# Side-chain changes in a minibinder against a nucleotide hydrolase

The target is a bacterial oxidized purine nucleoside triphosphate hydrolase, or possibly one domain of it. Its binding site comprises a helix, a strand and nearby loops, which face two helices and a short connecting helix of a 79-residue minibinder.

Target sequence: MRDATLCFPLRGEPPTEILLGFKKVRFGAGKYNGFGGKIEPGETMAEAAIREVREEVGLEIPPEHLRPMARLTFVFQGRPEWNHDVCVFLTTEWAGSPVEGEEMTPRWFPVREIPFDRMWQDDVLWLPLVLNGWRVRGHFTFATDGETLLSWRVERWEGDCDDYNPAAADESTAWA

Starting binder sequence: SKQRLRELGEELERRAREILKELRKQGVKITAAVIRKAAAEAFIQIINSPDFKENSDPLAGGLFEKKYKIVDKLVKENQ

Computed backbone of the complex, before any changes:
Amino acid sequence: MRDATLCFPLRGEPPTEILLGFKKVRFGAGKYNGFGGKIEPGETMAEAAIREVREEVGLEIPPEHLRPMARLTFVFQGRPEWNHDVCVFLTTEWAGSPVEGEEMTPRWFPVREIPFDRMWQDDVLWLPLVLNGWRVRGHFTFATDGETLLSWRVERWEGDCDDYNPAAADESTAWA
Amino acid sequence: SKQRLRELGEELERRAREILKELRKQGVKITAAVIRKAAAEAFIQIINSPDFKENSDPLAGGLFEKKYKIVDKLVKENQ
């Protein structure tokens, strides 16, 4: 099972706006998403999130301003090489302003107007809860096409992403 | 369908009100933050229910929109 990160910059308290990226290339092209990617050897989840946000949208997030809010497991029928775990972070503090890069065009959305129909089908099932301050754990099964959500479970979660050791992960899911 | 989404919205509001009723019995002050959390709890109960999973998963986005309207309604009632 591969490990990845996802980060959403927010404005307002409670949040009124969310920064999303329109993915222009590769897996997920044509969708809005948060910013993130696979963990590199030797990185913590938080370190990977900071690096990916810097690379994709030019924001520098101090580590103390990352808030881990969700742990998600994705399973793809007939495509086990696509299976992965994601740790989701929120942040309200960063240096810099969003810049368009090669992979992503950043755009602010009101949280009440998140374009869920242009995002992965699971997002509407967990992101609203995270934005209301709930920490959640989710398990999502996608069809072989990689696009159709077949089943899910979302529940409250009290764990921490930095307690997860990606080097120790095996084919068993984190779902216990 | 518009009818099914209306029914889900009514169920969301009903569940949120029951959560708030229980919190009032426990002496919890009903603030906007408490209302938002009650609506979030009601939402997660619905999306995990067998009935929703069987027949209603395309409606989650519409239900999310109704959640905000319900929160606004409940906040106004408790001002």

All structures here are computed, so every effect on binding is a prediction rather than a measurement. Each mutant is made from the best design so far and compared with it.

## K to P at position 53

What does proline do in the binder's third helix?

The modelled interface deteriorates sharply. K53 lies against target W152 and hydrogen-bonds to its backbone, whereas the mutant cannot be placed reliably. Proline may both remove these contacts and distort the helix.

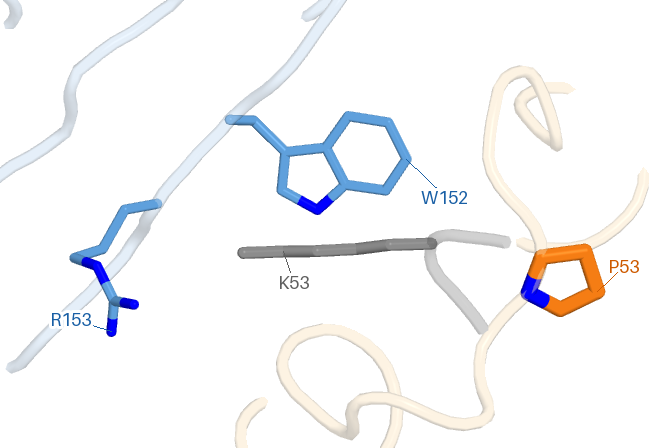
K to P at position 53, with the old side chain gray, the new one orange and target W152 and R153 blue. Here and below, any dashes link polar atoms that lie close in one sampled model; the text counts only contacts that most of the models share.

## E to K at position 41

How does a charge reversal in the second helix fare?

With lysine, the modelled interface deteriorates. E41 rests against target W134, and the mutant has no dependable binding position. Nearby target R156 may favor an acidic neighbor, although no salt bridge is seen.

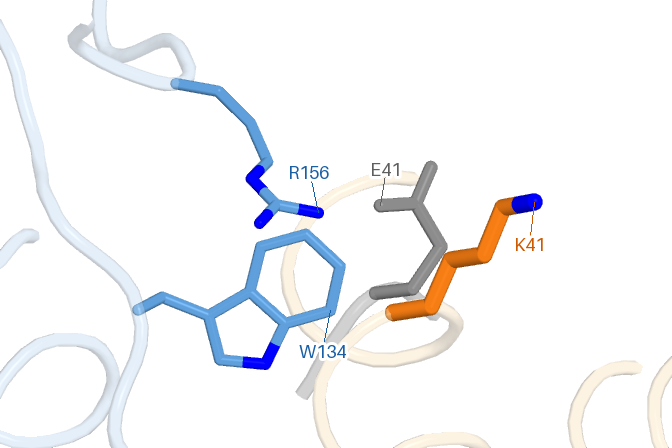
E to K at position 41, beside target W134 and R156.

## E to L at position 41

Does leucine suit the spot beside target W134?

The modelled interface deteriorates greatly. A hydrophobic side chain might seem a natural partner for tryptophan, but replacing the glutamate that touches W134 leaves the binder's placement uncertain.

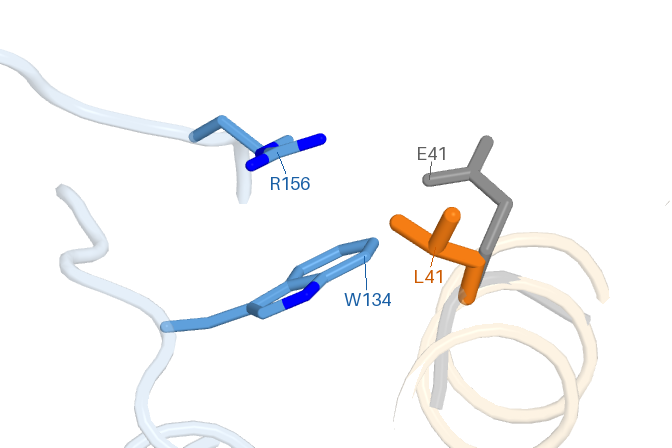
E to L at position 41, overlaid on the earlier pose with target W134 and R156.

## A to K at position 33

What follows when alanine gives way to a long, charged side chain?

The modelled interface is essentially unchanged. Neither residue makes lasting contact with the target, which probably explains the tolerance. A33 stays.

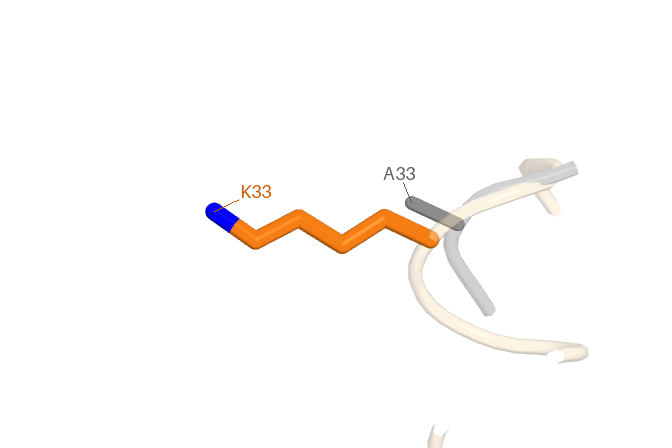
A to K at position 33, with no target residue close enough to draw.

## E to A at position 41

What if this glutamate is trimmed to a methyl group?

The modelled interface deteriorates, and no clear binding arrangement emerges. Alanine has neither the charge of glutamate nor its reach toward target W134, and either loss could matter.

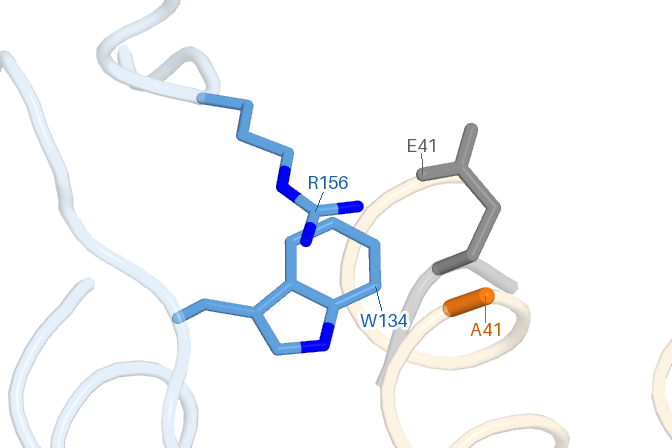
E to A at position 41, near target W134 and R156.

## D to L at position 72

What happens when leucine replaces one partner in a salt bridge?

The modelled interface holds about level, and D72 stays. The bridge to target R112 disappears, as do contacts from binder E41 to target W134 and binder I44 to target V154 and E155. Binder F43 and F64 gain contacts with target L129 and N132 respectively, perhaps compensating, though binder K37 approaches the like charge of target R156.

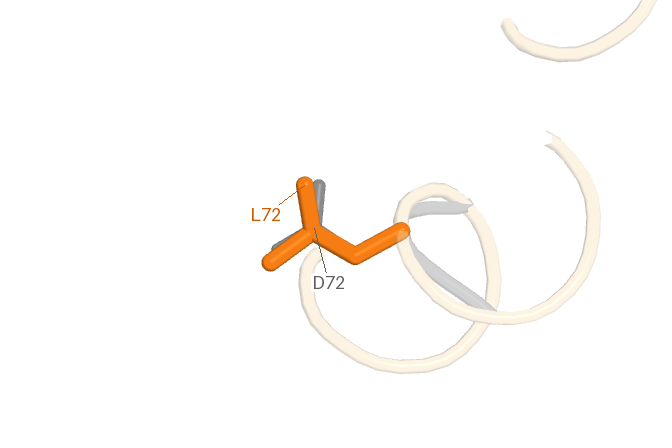
D to L at position 72, with the old binder overlaid on the new pose and no target residue near enough to draw.

## E to V at position 41

How does a short, branched side chain do here?

Valine makes the modelled interface deteriorate severely. The glutamate that met target W134 is gone, and the mutant's docking is unresolved. Valine's low helix preference is an incomplete explanation, since helix-friendly leucine also fares very poorly.

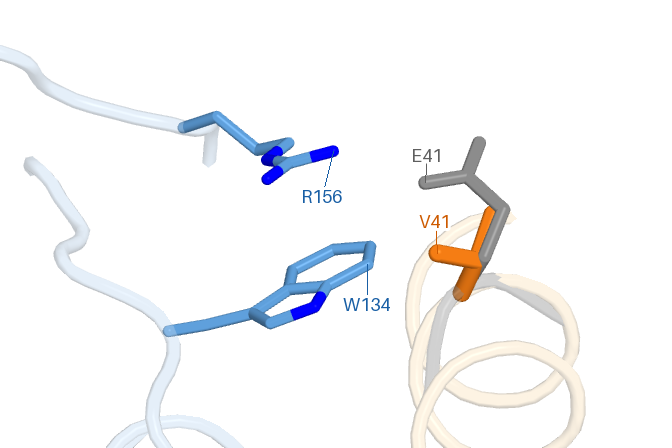
E to V at position 41, overlaid on the earlier pose with target W134 and R156.

## A to G at position 40

Does a single methyl group matter?

Without it, the modelled interface deteriorates. A40 nestles against target N132 and W134, while the mutant has no trustworthy fit. Glycine probably leaves a gap and loosens the second helix.

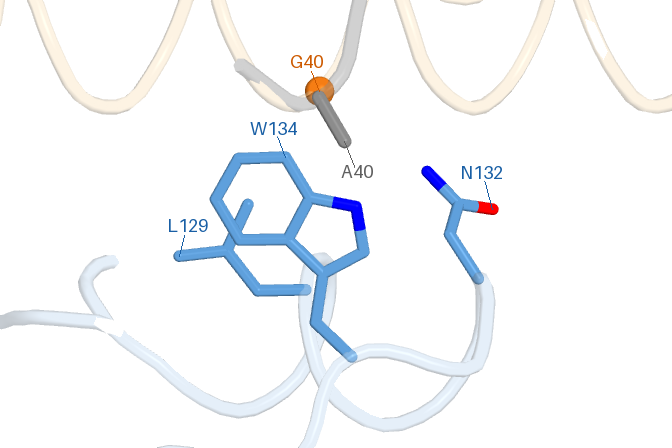
A to G at position 40, facing target L129, N132 and W134.

## E to R at position 41

Can arginine stand in for glutamate?

The modelled interface deteriorates. Arginine can stack on tryptophan, but the model is too uncertain to show it inheriting the contact with target W134. In the starting design, glutamate outperforms every replacement tried.

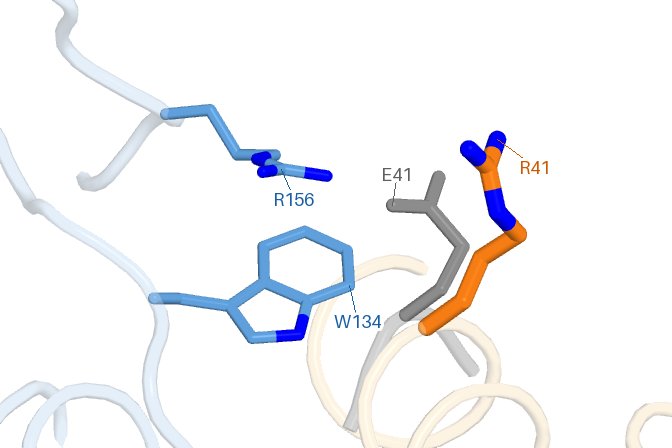
E to R at position 41, alongside target W134 and R156.

## D to L at position 57

What does exchanging an acid for leucine do in the fourth helix?

The modelled interface improves greatly, and this mutant becomes the best design so far. D57 contacts only target W152, while L57 also reaches target L125 and L149. Leucine appears to fill a hydrophobic patch where a charge would be costly to bury.

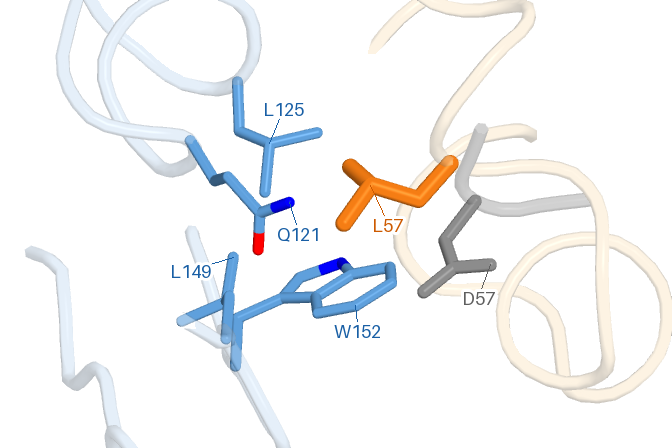
D to L at position 57, among target Q121, L125, L149 and W152.

## F to K at position 43

With L57 in place, can lysine replace a ring that only grazes the target?

The modelled interface deteriorates steeply. F43 brushes target V124, L125 and L129, and the mutant finds no convincing position. A charge may be unwelcome by this nonpolar surface, or the ring may support the binder's own fold.

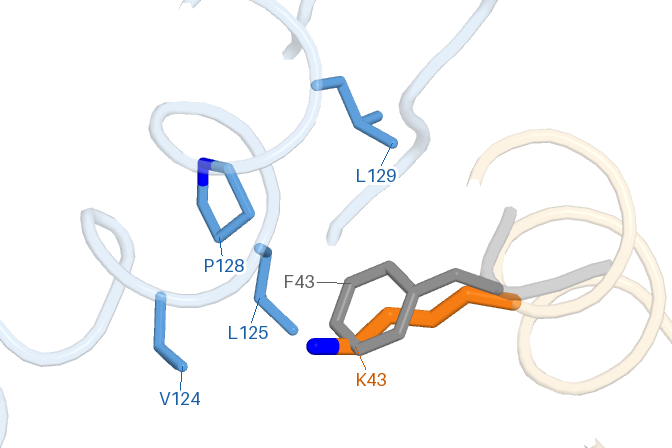
F to K at position 43, overlaid on the earlier pose with target V124, L125, P128 and L129.

## F to R at position 52

Are phenylalanine and arginine interchangeable in the third helix?

With arginine, the modelled interface deteriorates. Both residues lie against target W152, so the contacts alone do not explain the difference. An uncharged aromatic ring may suit that surface better.

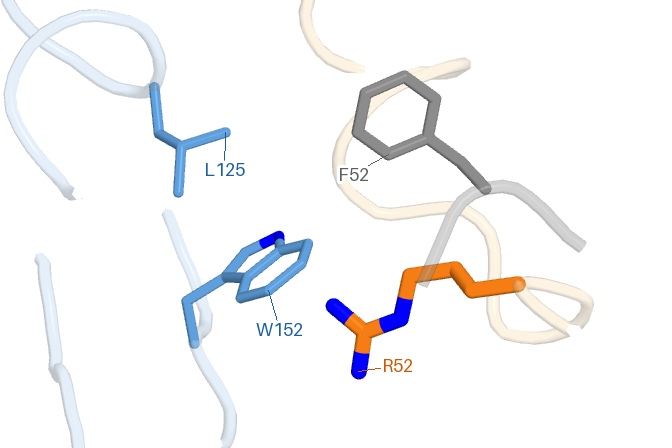
F to R at position 52, near target L125 and W152.

## A to L at position 60

What comes of adding hydrophobic bulk opposite target V124?

The modelled interface deteriorates markedly. A60 already touches that valine, and the mutant cannot be docked with confidence. Leucine probably crowds a place where the two helices approach closely.

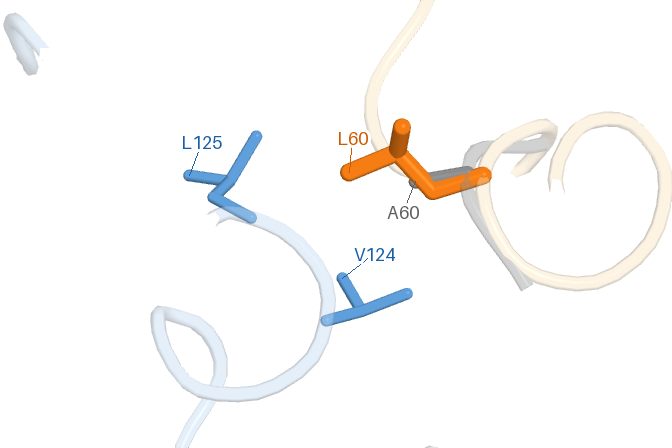
A to L at position 60, opposite target V124 and L125.

## L to T at position 57

How does threonine compare with leucine?

The modelled interface deteriorates heavily, so L57 stays. Leucine spans target L125, L149 and W152, whereas the mutant's contacts are uncertain. Like aspartate, threonine is probably too polar and has too little nonpolar bulk for this patch.

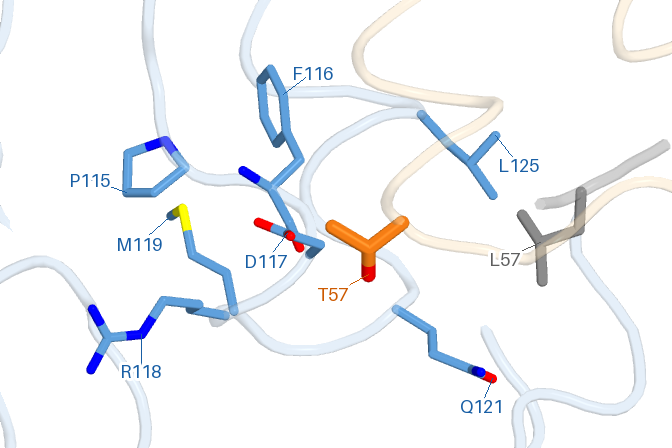
L to T at position 57, overlaid on the earlier pose with target residues including F116, Q121 and L125.

## F to N at position 64

What happens when a small amide replaces an aromatic ring at the interface?

The modelled interface improves substantially, and N64 joins L57 in the best design so far. F64 touches target F116 and P128, while N64 keeps only P128. Losing a contact does not explain the gain, but a smaller side chain may let the fourth helix settle more comfortably.

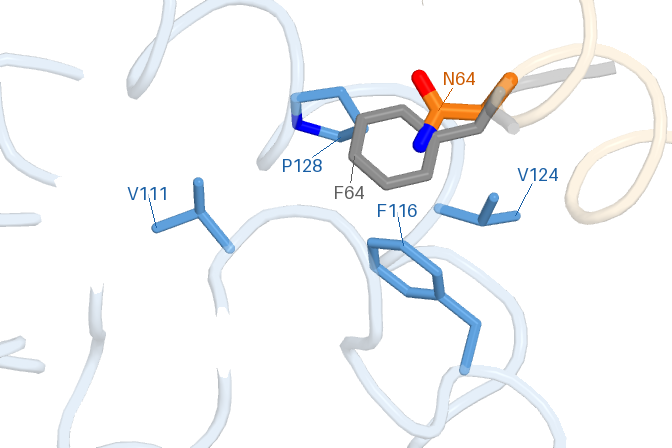
F to N at position 64, with target V111, F116, V124 and P128.

## K to M at position 37

Does it matter if this side chain loses its charge but stays long?

The modelled interface remains much the same, and methionine is not carried forward. Both residues lean on target W134, suggesting that their flexible chains do a similar job.

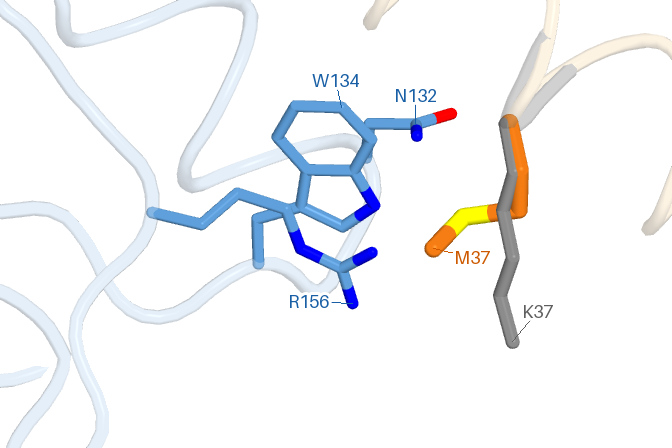
K to M at position 37, near target N132, W134 and R156.

## K to D at position 37

What about a short, acidic side chain in the same place?

The modelled interface improves, and D37 enters the best design so far. Aspartate keeps the packing against target W134 and adds hydrogen bonds to target N132 and W134, although binder E41 and I44 lose their packing on that tryptophan. These bonds, made by neither lysine nor methionine, plausibly account for the gain.

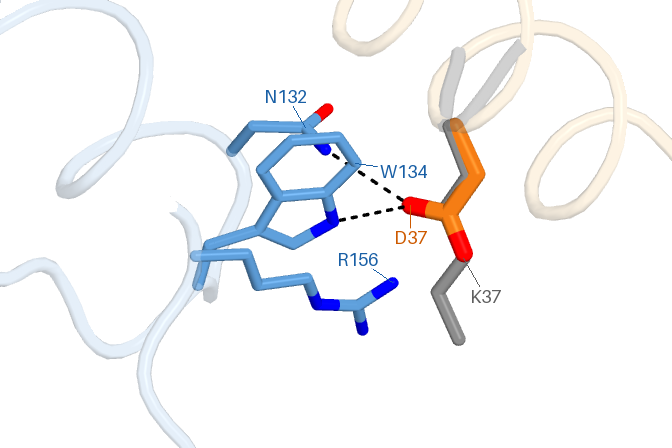
K to D at position 37, beside target N132, W134 and R156.

## E to V at position 41, alongside D37, L57 and N64

How does valine fare in this setting?

The modelled interface neither improves nor deteriorates appreciably, so E41 stays. Glutamate now only skims target W134. In the mutant, binder V41 and I44 pack against that ring while D37 ceases to. The same change is very costly in the starting design, so the altered interface may depend less on position 41, though no single change can be credited.

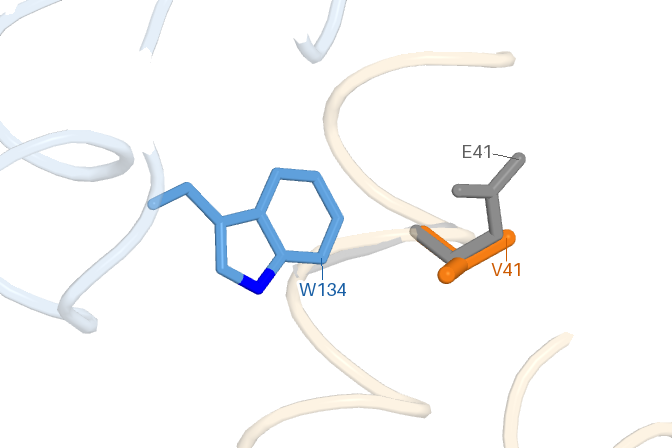
E to V at position 41, next to target W134.

## The resulting design

The best design overall carries K to D at position 37, D to L at position 57 and F to N at position 64. Its modelled interface improves greatly on the start and is predicted with confidence.

Final binder sequence: SKQRLRELGEELERRAREILKELRKQGVKITAAVIRDAAAEAFIQIINSPDFKENSLPLAGGLNEKKYKIVDKLVKENQ

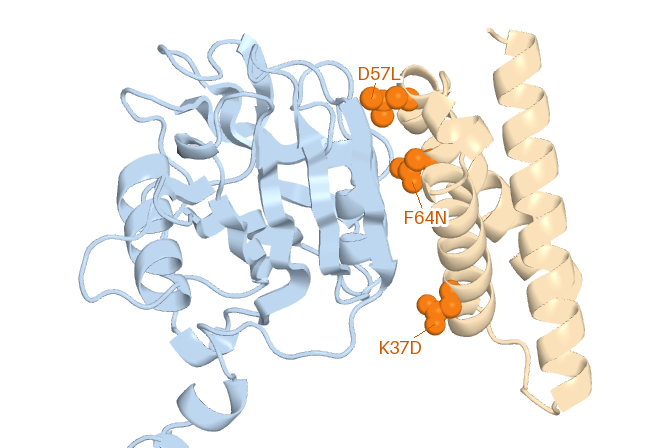
The whole final complex, with the target pale blue, the binder pale orange and side chains that differ from the start as orange spheres.

## What this target wants from a binder

The predictions favor a hydrophobic center bordered by hydrogen bonds. Binder L57 covers target Q121, L125, L149 and W152, while binder F52 and K53 also engage W152. Binder I44, I47 and N48 add packing or hydrogen bonds along the target strand, though no mutant tests them.

Against target N132 and W134, the models prefer hydrogen-bonding aspartate at binder position 37 and alanine at 40. Along the target helix, they favor phenylalanine at 43, compact alanine at 60 and asparagine over phenylalanine at 64. Binder Y68 and D72 meet target R112, but the salt bridge appears dispensable in the starting design. Glutamate is the safest choice at 41, where tolerance depends on the rest of the binder.

The predictions argue against proline at 53, glycine at 40, lysine at 43, arginine at 52, extra bulk at 60 and short polar side chains at 57. Added hydrophobicity is expected to help binding where the target offers both a nonpolar surface and room to reach it.